# Tuning an antibody Fv against a DUF3791 protein

The target is a DUF3791 domain-containing protein from Bacillota: MSEKEEILFMQTRLIRLAAEEWKLSMDKVLSLFKQAKVLDYIEKAYGIFHCEGDEAVLQDVEEYIDSKGLKIHA

The starting Fv is: VH: EVQLVESGGGLVQPGGSLRLSCAASGFDFEYFKIHWVRQAPGKGLEWVASIRAVGDVISYADSVKGRFTISADTSKNTAYLQMNSLRAEDTAVYYCARLITYISEAARGLGDIFGGYWGQGTLVTVSS VL: DIQMTQSPSSLSASVGDRVTITCRASQSIKDFFAWYQQKPGKAPKLLIYSASYLQSGVPSRFSGSRSGTDFTLTISSLQPEDFATYYCQQKRGSPVTFGQGTKVEIK

Folding the sequences together gives this model.
């Protein structure tokens, strides 16, 4: 499996996990991810994220979203 | 070998400024969060700030927001903490650290690569 | 913010004793938790990560466990080099927070 495919799978898993953990609709999660450019961040940080568990990656994404001035639960 | 070396501590008057440096080696600096953690004399550990160069992810403790600025120069593998408007309560040993990341079960054998590492600390004294 | 309440603040023990230190999180932090040892004049040293996993090079007499939001560090048979201050730490999110510390002293 190529790194490109692995990144896509992680991005997809994180969208699903975020909806579950944040108790948000898929539409709300996708809106937040678009505003903060979360998928680009996951790609750029894949060098460390591929060794982390998905919950730890989601934690890092939460911090990243906050650092961009966005609130997950507005 | 992972190393973190702090410098820039010293004696400064209240209201003054200092810039701390954390020179890092032995790892891909841009991918890891670099943290500043301080310890006042005889007291416990207090997290101050963190930066991940990838994504420019920056966070501060409420006690330092607006006064301290964390930054990184990936070409020098160095993180900085610019401390302005210093107060007596900022007196502490300042550590830079790469705190442990939570690794997947599949990557557990790589613990030394992702382990937590701390510098020796640099003392900042804010006193008249 | 997530508060970490560590107890006891200090304890006195003899070589060979079983020592238990606890830390309680103010909300769920899952396993985003670590234990550190610090000796005077030195930086903290990681002992346990992910609540229960022993860092490389740390003696097997150290162990960690979690029950809900309660975390325990156990030293099964205290050795002379274990007299130090121990800190718990959560890294569920920002800010990172530490417990107040537990000083383990010779009896």
């Amino acid at each position: 499996m190529s790194e490109k495919e692995e990144i896509l799978f992680m991005q997809t898993r994180l969208i699903r996990l975020a909806a579950e953990e944040w108790k948000l609709s898929m539409d709300k999660v996708l809106s937040l991810f678009k505003q903060a450019k979360v998928l680009d961040y996951i790609e750029k940080a894949y060098g460390i994220f591929h060794c982390e568990g998905d919950e730890a990656v989601l934690q890092d994404v939460e911090e990243y979203i906050d650092s961009k001035g966005l609130k997950i639960h507005a | 070998e992972v190393q973190l070396v702090e410098s820039g501590g010293g004696l400064v008057q209240p209201g003054g400024s200092l810039r701390l440096s954390c020179a890092a080696s032995g790892f891909d600096f841009e991918y890891f969060k670099i943290h500043w953690v301080r310890q006042a004399p005889g007291k416990g550990l207090e997290w101050v700030a963190s930066i991940r160069a990838v994504g420019d992810v920056i966070s501060y403790a409420d006690s330092v927001k607006g006064r301290f600025t964390i930054s990184a120069d990936t070409s020098k593998n160095t993180a900085y903490l610019q401390m302005n408007s210093l107060r007596a309560e900022d007196t502490a040993v300042y550590y830079c650290a790469r705190l442990i990341t939570y690794i997947s079960e599949a990557a557990r054998g790589l613990g030394d690569i992702f382990g937590g590492y701390w510098g020796q600390g640099t003392l900042v004294t804010v006193s008249s | 913010d997530i508060q970490m309440t560590q107890s006891p603040s200090s304890l006195s023990a003899s070589v060979g004793d079983r020592v238990t230190i606890t830390c309680r999180a103010s909300q769920s932090i899952k396993d985003f938790f670590a234990w550190y040892q610090q000796k005077p004049g030195k930086a903290p040293k990681l002992l346990i990560y992910s609540a229960s996993y022993l860092q490389s090079g740390v003696p097997s007499r150290f162990s960690g466990s979690r029950s809900g939001t309660d975390f325990t560090l156990t030293i099964s048979s205290l050795q002379p080099e274990d007299f130090a201050t121990y800190y718990c730490q959560q890294k569920r999110g920002s800010p990172v927070t530490f417990g107040q510390g537990t000083k383990v002293e010779i009896k």

The site is mostly helical, with a hydrophobic stretch and several acidic residues. Antibody residues are prefixed HC (heavy chain) or LC (light chain) and numbered sequentially along each chain; unprefixed residues belong to the target. At the start, HC Y31, HC F32 and HC F114 gather around I48, while HC K33 and HC R52 form salt bridges with D60. The light chain reaches E21, E55, A56 and Q59. All structures and binding effects here are computed and would need checking by experiment.

Each candidate is compared with the baseline, the best design so far.

## HC V57I and HC I58M

Together, HC V57I and HC I58M in CDR-H2 are predicted to diminish binding. The new isoleucine keeps valine's contacts with Y41 and Y64 but loses E63, and the methionine gives up a faint touch on S67. The backbone hydrogen bond from HC G55 to K68 also goes, suggesting that the loop sits less comfortably.

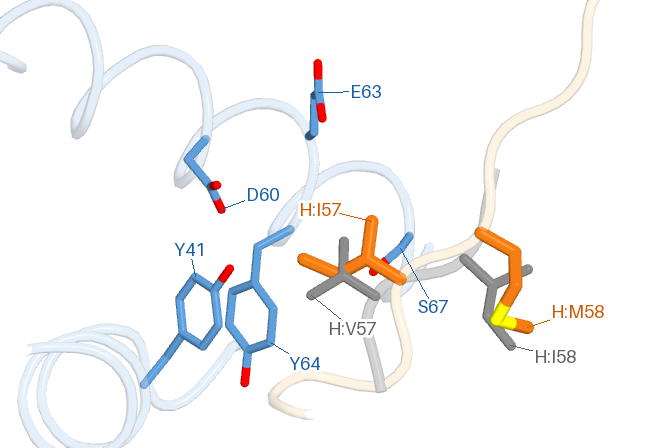
HC V57I and HC I58M, with old side chains in gray, new ones in orange, and target Y41, D60, E63, Y64 and S67 in blue. Only one of the repeated predictions is pictured each time, with dashes for its possible hydrogen bonds; some don't hold up in repeat predictions, and the text doesn't count them.

## HC Y102Q and LC R92L

HC Y102Q in CDR-H3 and LC R92L in CDR-L3 leave predicted binding about the same. Glutamine, like tyrosine, only grazes the surface near A56. Leucine still rests against Q59 but lacks arginine's backbone hydrogen bond to it, a loss that a new bond from LC S94 to E63 may offset.

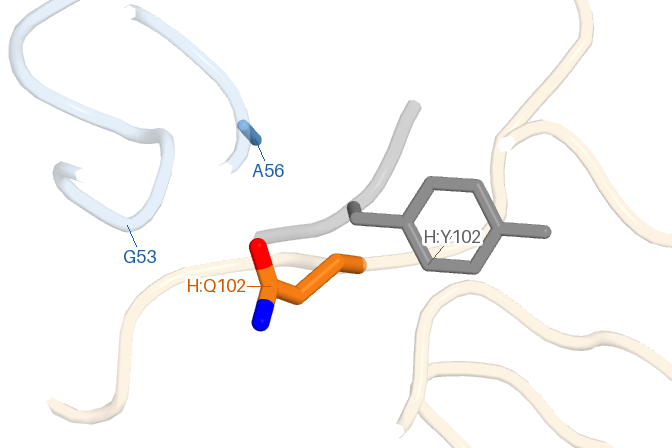
HC Y102Q beside target G53 and A56.

## HC G55F and HC T101R

The model sees little net change from HC G55F in CDR-H2 with HC T101R in CDR-H3. Phenylalanine trades glycine's backbone bond to K68 for packing against D40, Y41, K44 and Y64. Arginine forms a salt bridge with D60, where threonine only brushed E52. The added contacts don't explain the flat result.

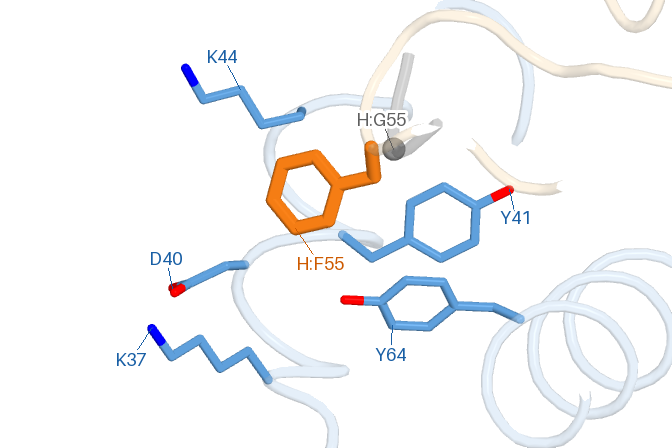
HC G55F among target K37, D40, Y41, K44 and Y64.

## HC K33Q and HC I58T

With HC K33Q in CDR-H1 and HC I58T, the Fv is about as likely to bind, by the model. Lysine's salt bridges to D60 and E63 become a neutral hydrogen bond to E63, and threonine stays as marginal at S67 as isoleucine was. The positive charge seems dispensable here.

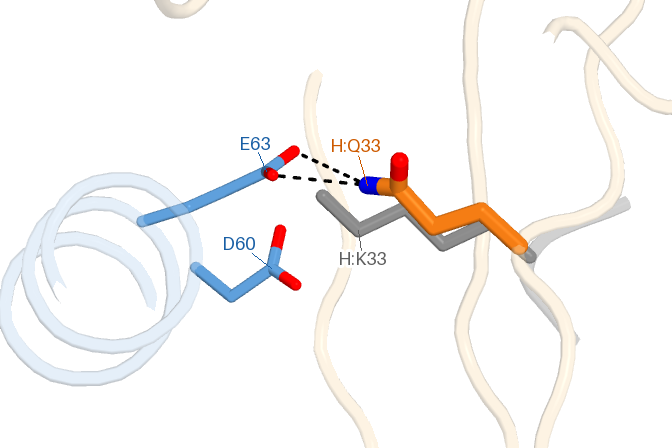
HC K33Q facing target D60 and E63.

## HC F114L and LC F32H

Predicted binding holds steady with HC F114L in CDR-H3 and LC F32H in CDR-L1. Leucine keeps C51 but lets go of I48, while histidine keeps A56 but loses E55. Neither phenylalanine appears essential in this setting.

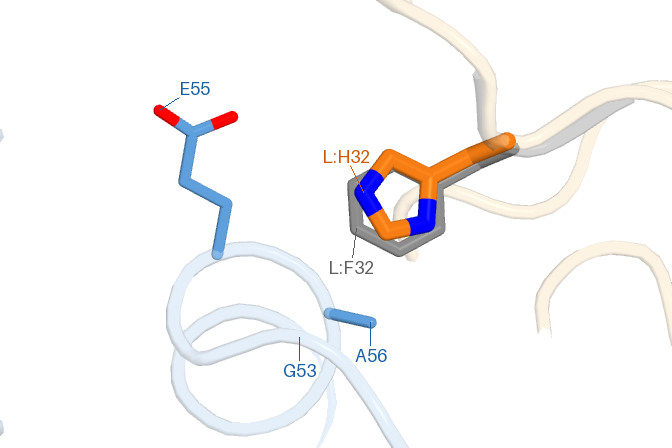
LC F32H near target G53, E55 and A56, with the old binder overlaid on the new pose.

## HC K33Q and HC G116D

Pairing HC K33Q with HC G116D in CDR-H3 is predicted to diminish binding. Glutamine again swaps the salt bridges for a hydrogen bond to E63. HC position 116 makes no lasting contact either way, yet HC Y31 comes off I48. Since the glutamine was tolerated earlier, an indirect effect of the aspartate is plausible, though not isolated.

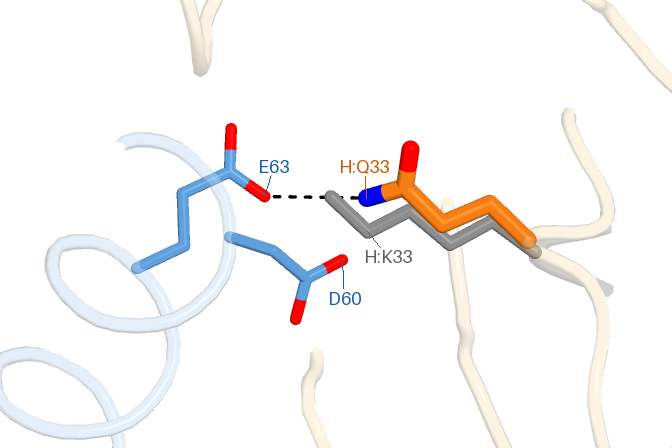
HC K33Q with target D60 and E63.

## HC I58L and HC S104D

HC I58L and the CDR-H3 mutation HC S104D make little difference to modelled binding. Leucine skims S67 as isoleucine did. Aspartate gives up serine's hydrogen bonds to the C51 backbone and lies against E52 and G53. A new salt bridge from LC R92 to E62 may compensate.

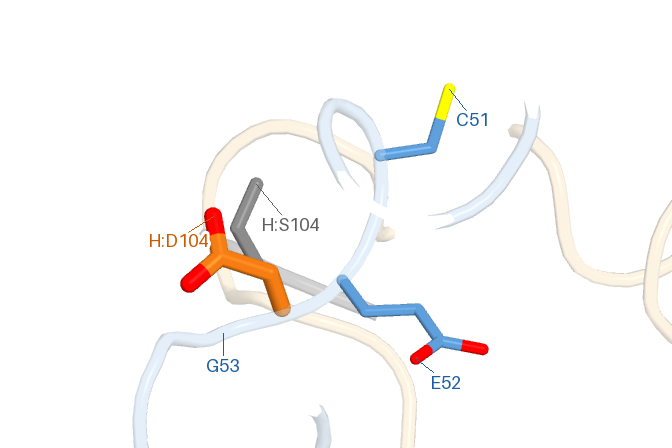
HC S104D alongside target C51, E52 and G53.

## HC V57I and HC Y102F

The candidate carrying HC V57I and HC Y102F is far less likely to bind, by the model. Valine sat against Y41, E63 and Y64, and tyrosine grazed E52 and A56, but the mutant cannot be placed reliably enough to read its contacts. A second setback involving HC V57I hints at limited room there, although the lost tyrosine hydroxyl could also matter.

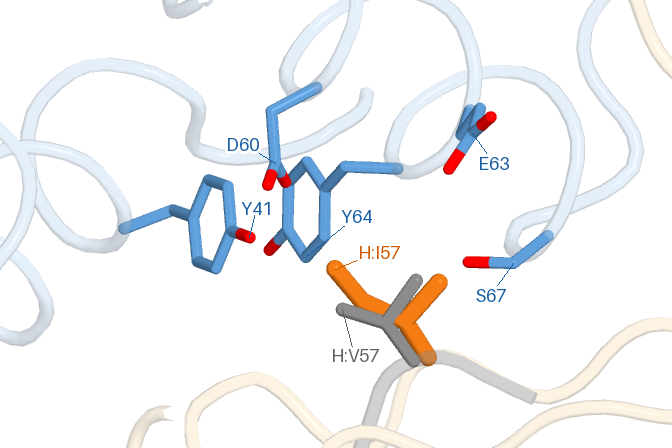
HC V57I with target Y41, D60, E63, Y64 and S67.

## HC I103L and LC R92N

No real change in binding is predicted for HC I103L in CDR-H3 with LC R92N. Leucine, like isoleucine, hardly reaches C51. Asparagine lies against Q59 and hydrogen-bonds to it, much as arginine did through a backbone bond.

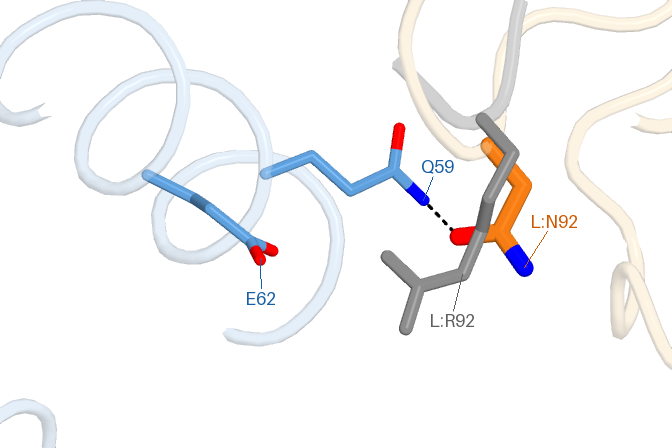
LC R92N next to target Q59 and E62.

## LC R92L and LC G93Y

Together, LC R92L and LC G93Y in CDR-L3 are predicted to boost binding. Leucine leaves arginine's place at Q59 to settle against E55 and A56, while tyrosine, like glycine, only brushes Q59. Elsewhere, HC I58 gains a backbone hydrogen bond to S67 and HC S104 bonds to the H50 backbone, though LC K30 loses its bridge to E21. The tyrosine may help position the leucine, which stayed on Q59 in an earlier candidate. Both mutations enter the baseline.

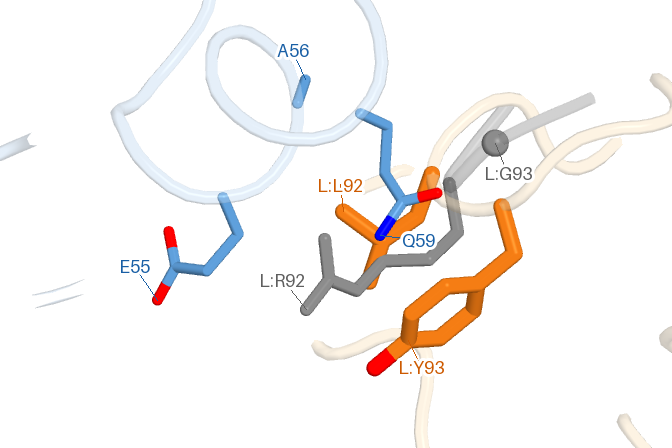
LC R92L and LC G93Y near target E55, A56 and Q59, with the old binder overlaid on the new pose.

## HC K33Q and LC F32R

By the model, HC K33Q with LC F32R makes binding less likely. Glutamine again replaces the salt bridges with a bond to E63. Arginine hydrogen-bonds to Q59 instead of covering G53, E55 and A56 as phenylalanine did. The Fv shifts and the bond from HC I58 to S67 breaks, so the new polar contacts may not repay what is lost.

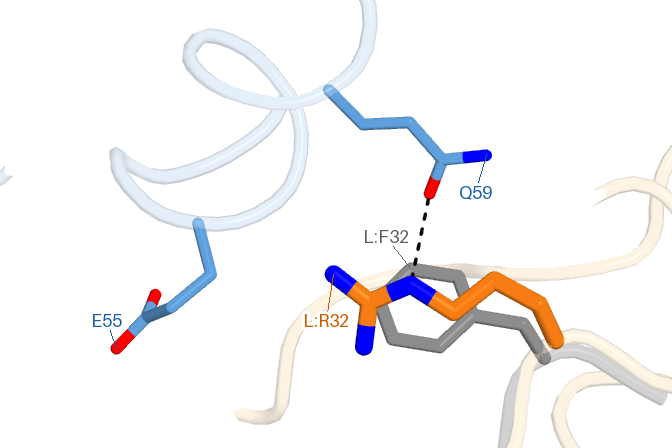
LC F32R with target E55 and Q59, the old binder superposed on the new pose.

## HC V54I and LC L92R

HC V54I in CDR-H2, combined with the reversion LC L92R, is predicted to diminish binding. Isoleucine touches K44 and A45, where valine touched Y41 and K44. Arginine leaves the E55–A56 surface for a salt bridge with E21, and HC Y102 comes away from E52 and G53. Lost packing may outweigh the added charge pairing.

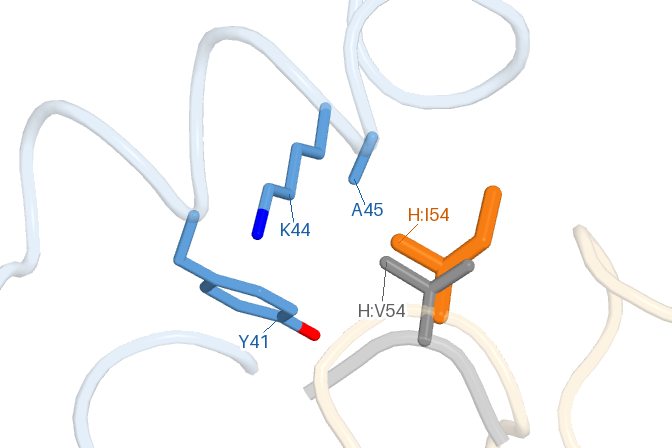
HC V54I beside target Y41, K44 and A45.

## HC K33Q and HC V54I

Binding becomes less likely in the model with HC K33Q and HC V54I. This time glutamine scarcely reaches lysine's partners, D60 and E63, and isoleucine retains only K44. HC R52 also loses its hold on Y41, which suggests a general loosening of CDR-H2.

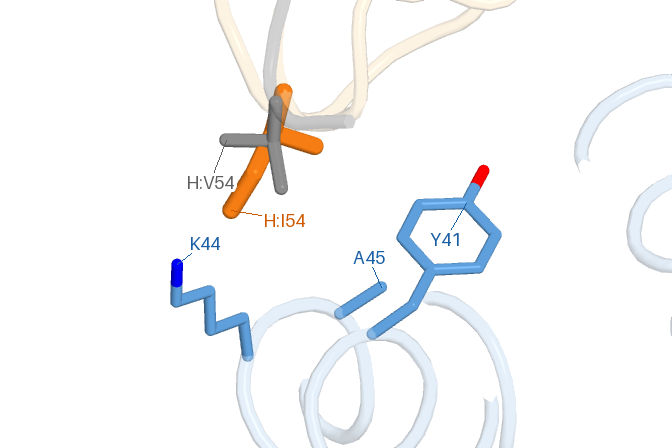
HC V54I and target Y41, K44 and A45.

## LC F32R and LC L92R

Introducing both LC F32R and LC L92R is predicted to diminish binding sharply. Phenylalanine and leucine both covered E55 and A56. Now LC R32 merely skims them, and LC R92 makes a backbone hydrogen bond to Q59. HC S104 also loses contacts with H50 and C51, so packing seems to be surrendered for too little return.

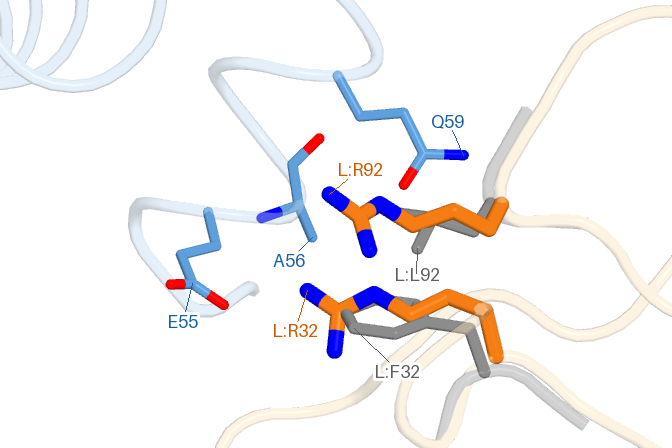
LC F32R and LC L92R near target E55, A56 and Q59, with the old binder overlaid on the new pose.

## HC Y31D and LC L92Y

With HC Y31D in CDR-H1 and LC L92Y, the model finds binding far less likely. Aspartate still meets I48, but a carboxylate is presumably a poorer neighbour for it than an aromatic ring. The light-chain tyrosine abandons leucine's seat on E55 and A56 and just grazes Q59. The pose moves, and HC Y102 loses E52 and G53.

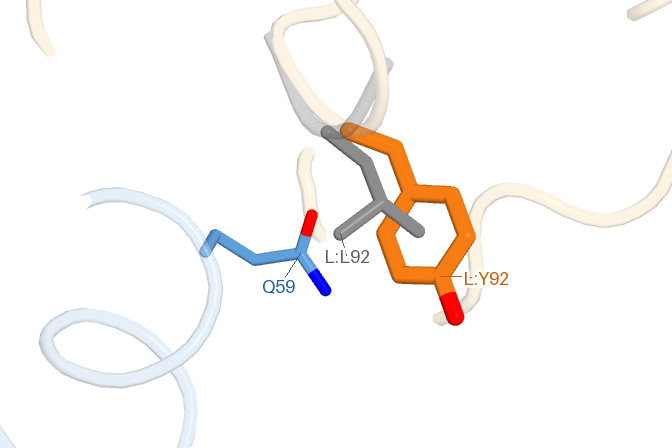
LC L92Y by target Q59, the old binder superposed on the new pose.

## HC S59H and LC F32R

HC S59H in CDR-H2, together with LC F32R, is predicted to boost binding. Serine only hydrogen-bonded to E63, whereas histidine lies against E63 and S67 and bonds to D66. Arginine again trades phenylalanine's packing for a bond to Q59. The Fv shifts, extending HC Y31 onto A45 and G47 while HC K33 releases D60. Earlier candidates with LC F32R fared poorly, so histidine or the combination probably makes the difference. The baseline takes both mutations.

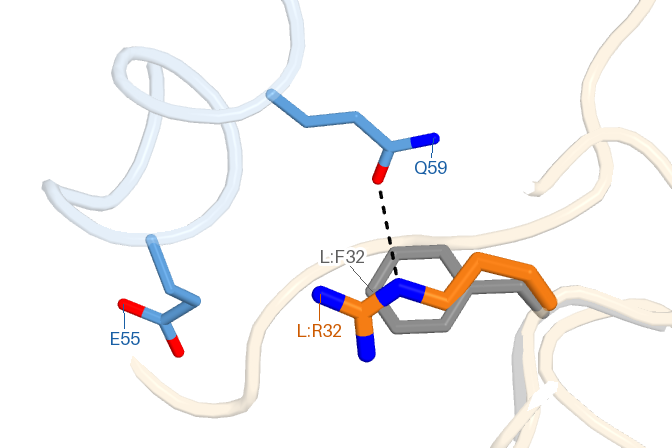
LC F32R beside target E55 and Q59, with the old binder overlaid on the new pose.

## HC H59S and HC Y102G

The reversion HC H59S plus HC Y102G leaves the Fv much less likely to bind, by the model. Serine loses histidine's contacts with D66 and S67 and hardly meets E63, while HC Y31 withdraws from A45 and G47. HC position 102 has no stable contact before or after. This fits a role for the histidine, though glycine could also make CDR-H3 too flexible.

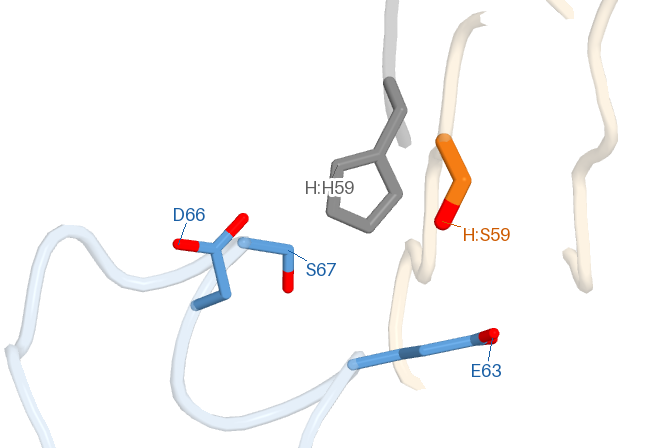
HC H59S facing target E63, D66 and S67.

## HC K33Q and LC L92R

Combining HC K33Q with LC L92R is predicted to boost binding. Lysine now bridges only to E63, so a glutamine hydrogen bond to that residue may sacrifice little. Arginine exchanges leucine's backbone bond to Q59 for a salt bridge with E62, and LC K30 regains E21. Leucine has already left E55 and A56 in this baseline, which may explain why the reversion fares differently here. Both mutations are kept.

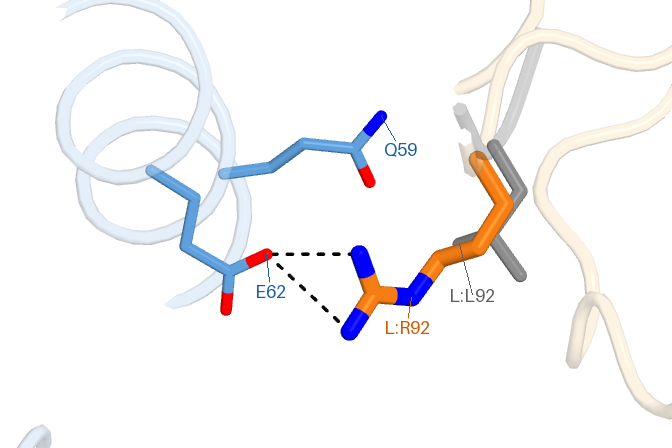
LC L92R with target Q59 and E62.

## The final design: HC K33Q, HC S59H, LC F32R and LC G93Y

The best design overall is: VH: EVQLVESGGGLVQPGGSLRLSCAASGFDFEYFQIHWVRQAPGKGLEWVASIRAVGDVIHYADSVKGRFTISADTSKNTAYLQMNSLRAEDTAVYYCARLITYISEAARGLGDIFGGYWGQGTLVTVSS VL: DIQMTQSPSSLSASVGDRVTITCRASQSIKDRFAWYQQKPGKAPKLLIYSASYLQSGVPSRFSGSRSGTDFTLTISSLQPEDFATYYCQQKRYSPVTFGQGTKVEIK

By the model, it is far more likely to bind than the starting Fv, and its interface is predicted with confidence. LC position 92 ends as it began, as arginine.

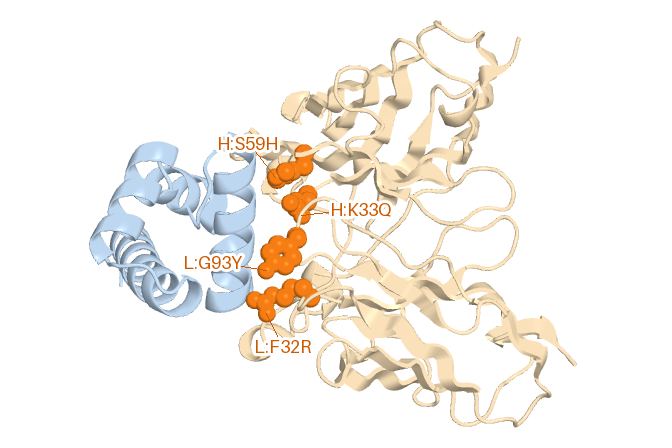
The final complex, with the target in pale blue, the binder in pale orange and the side chains that differ from the start as orange spheres.

## What this target wants

The predictions favor hydrophobic cover around I48, supplied by HC Y31, HC F32 and HC F114, although leucine is tolerated at the last of these. They also favor compact side chains in CDR-H2, with HC V54 against K44 and A45, and HC V57 against Y41 and Y64. In CDR-H3, HC Y102 covers E55 and A56, and HC S104 bonds to the E52 backbone.

Along the acidic helix, the model prefers well-placed hydrogen-bond donors and cations. HC R52 pairs with D60, LC R92 with E62, and LC K91 with E63, while LC R32 bonds to Q59 and HC H59 to D66. A neutral amide suffices at HC position 33 in this arrangement.

The predictions argue against isoleucine at HC 54 or 57, against aspartate beside I48, and against stripping the packing from E55 and A56 without a gain elsewhere. These are inferences, because the mutations come in pairs. Context matters too: HC K33Q, LC F32R and LC L92R each appear in both predicted gains and losses, so a side chain is best judged with its partners and in the current pose.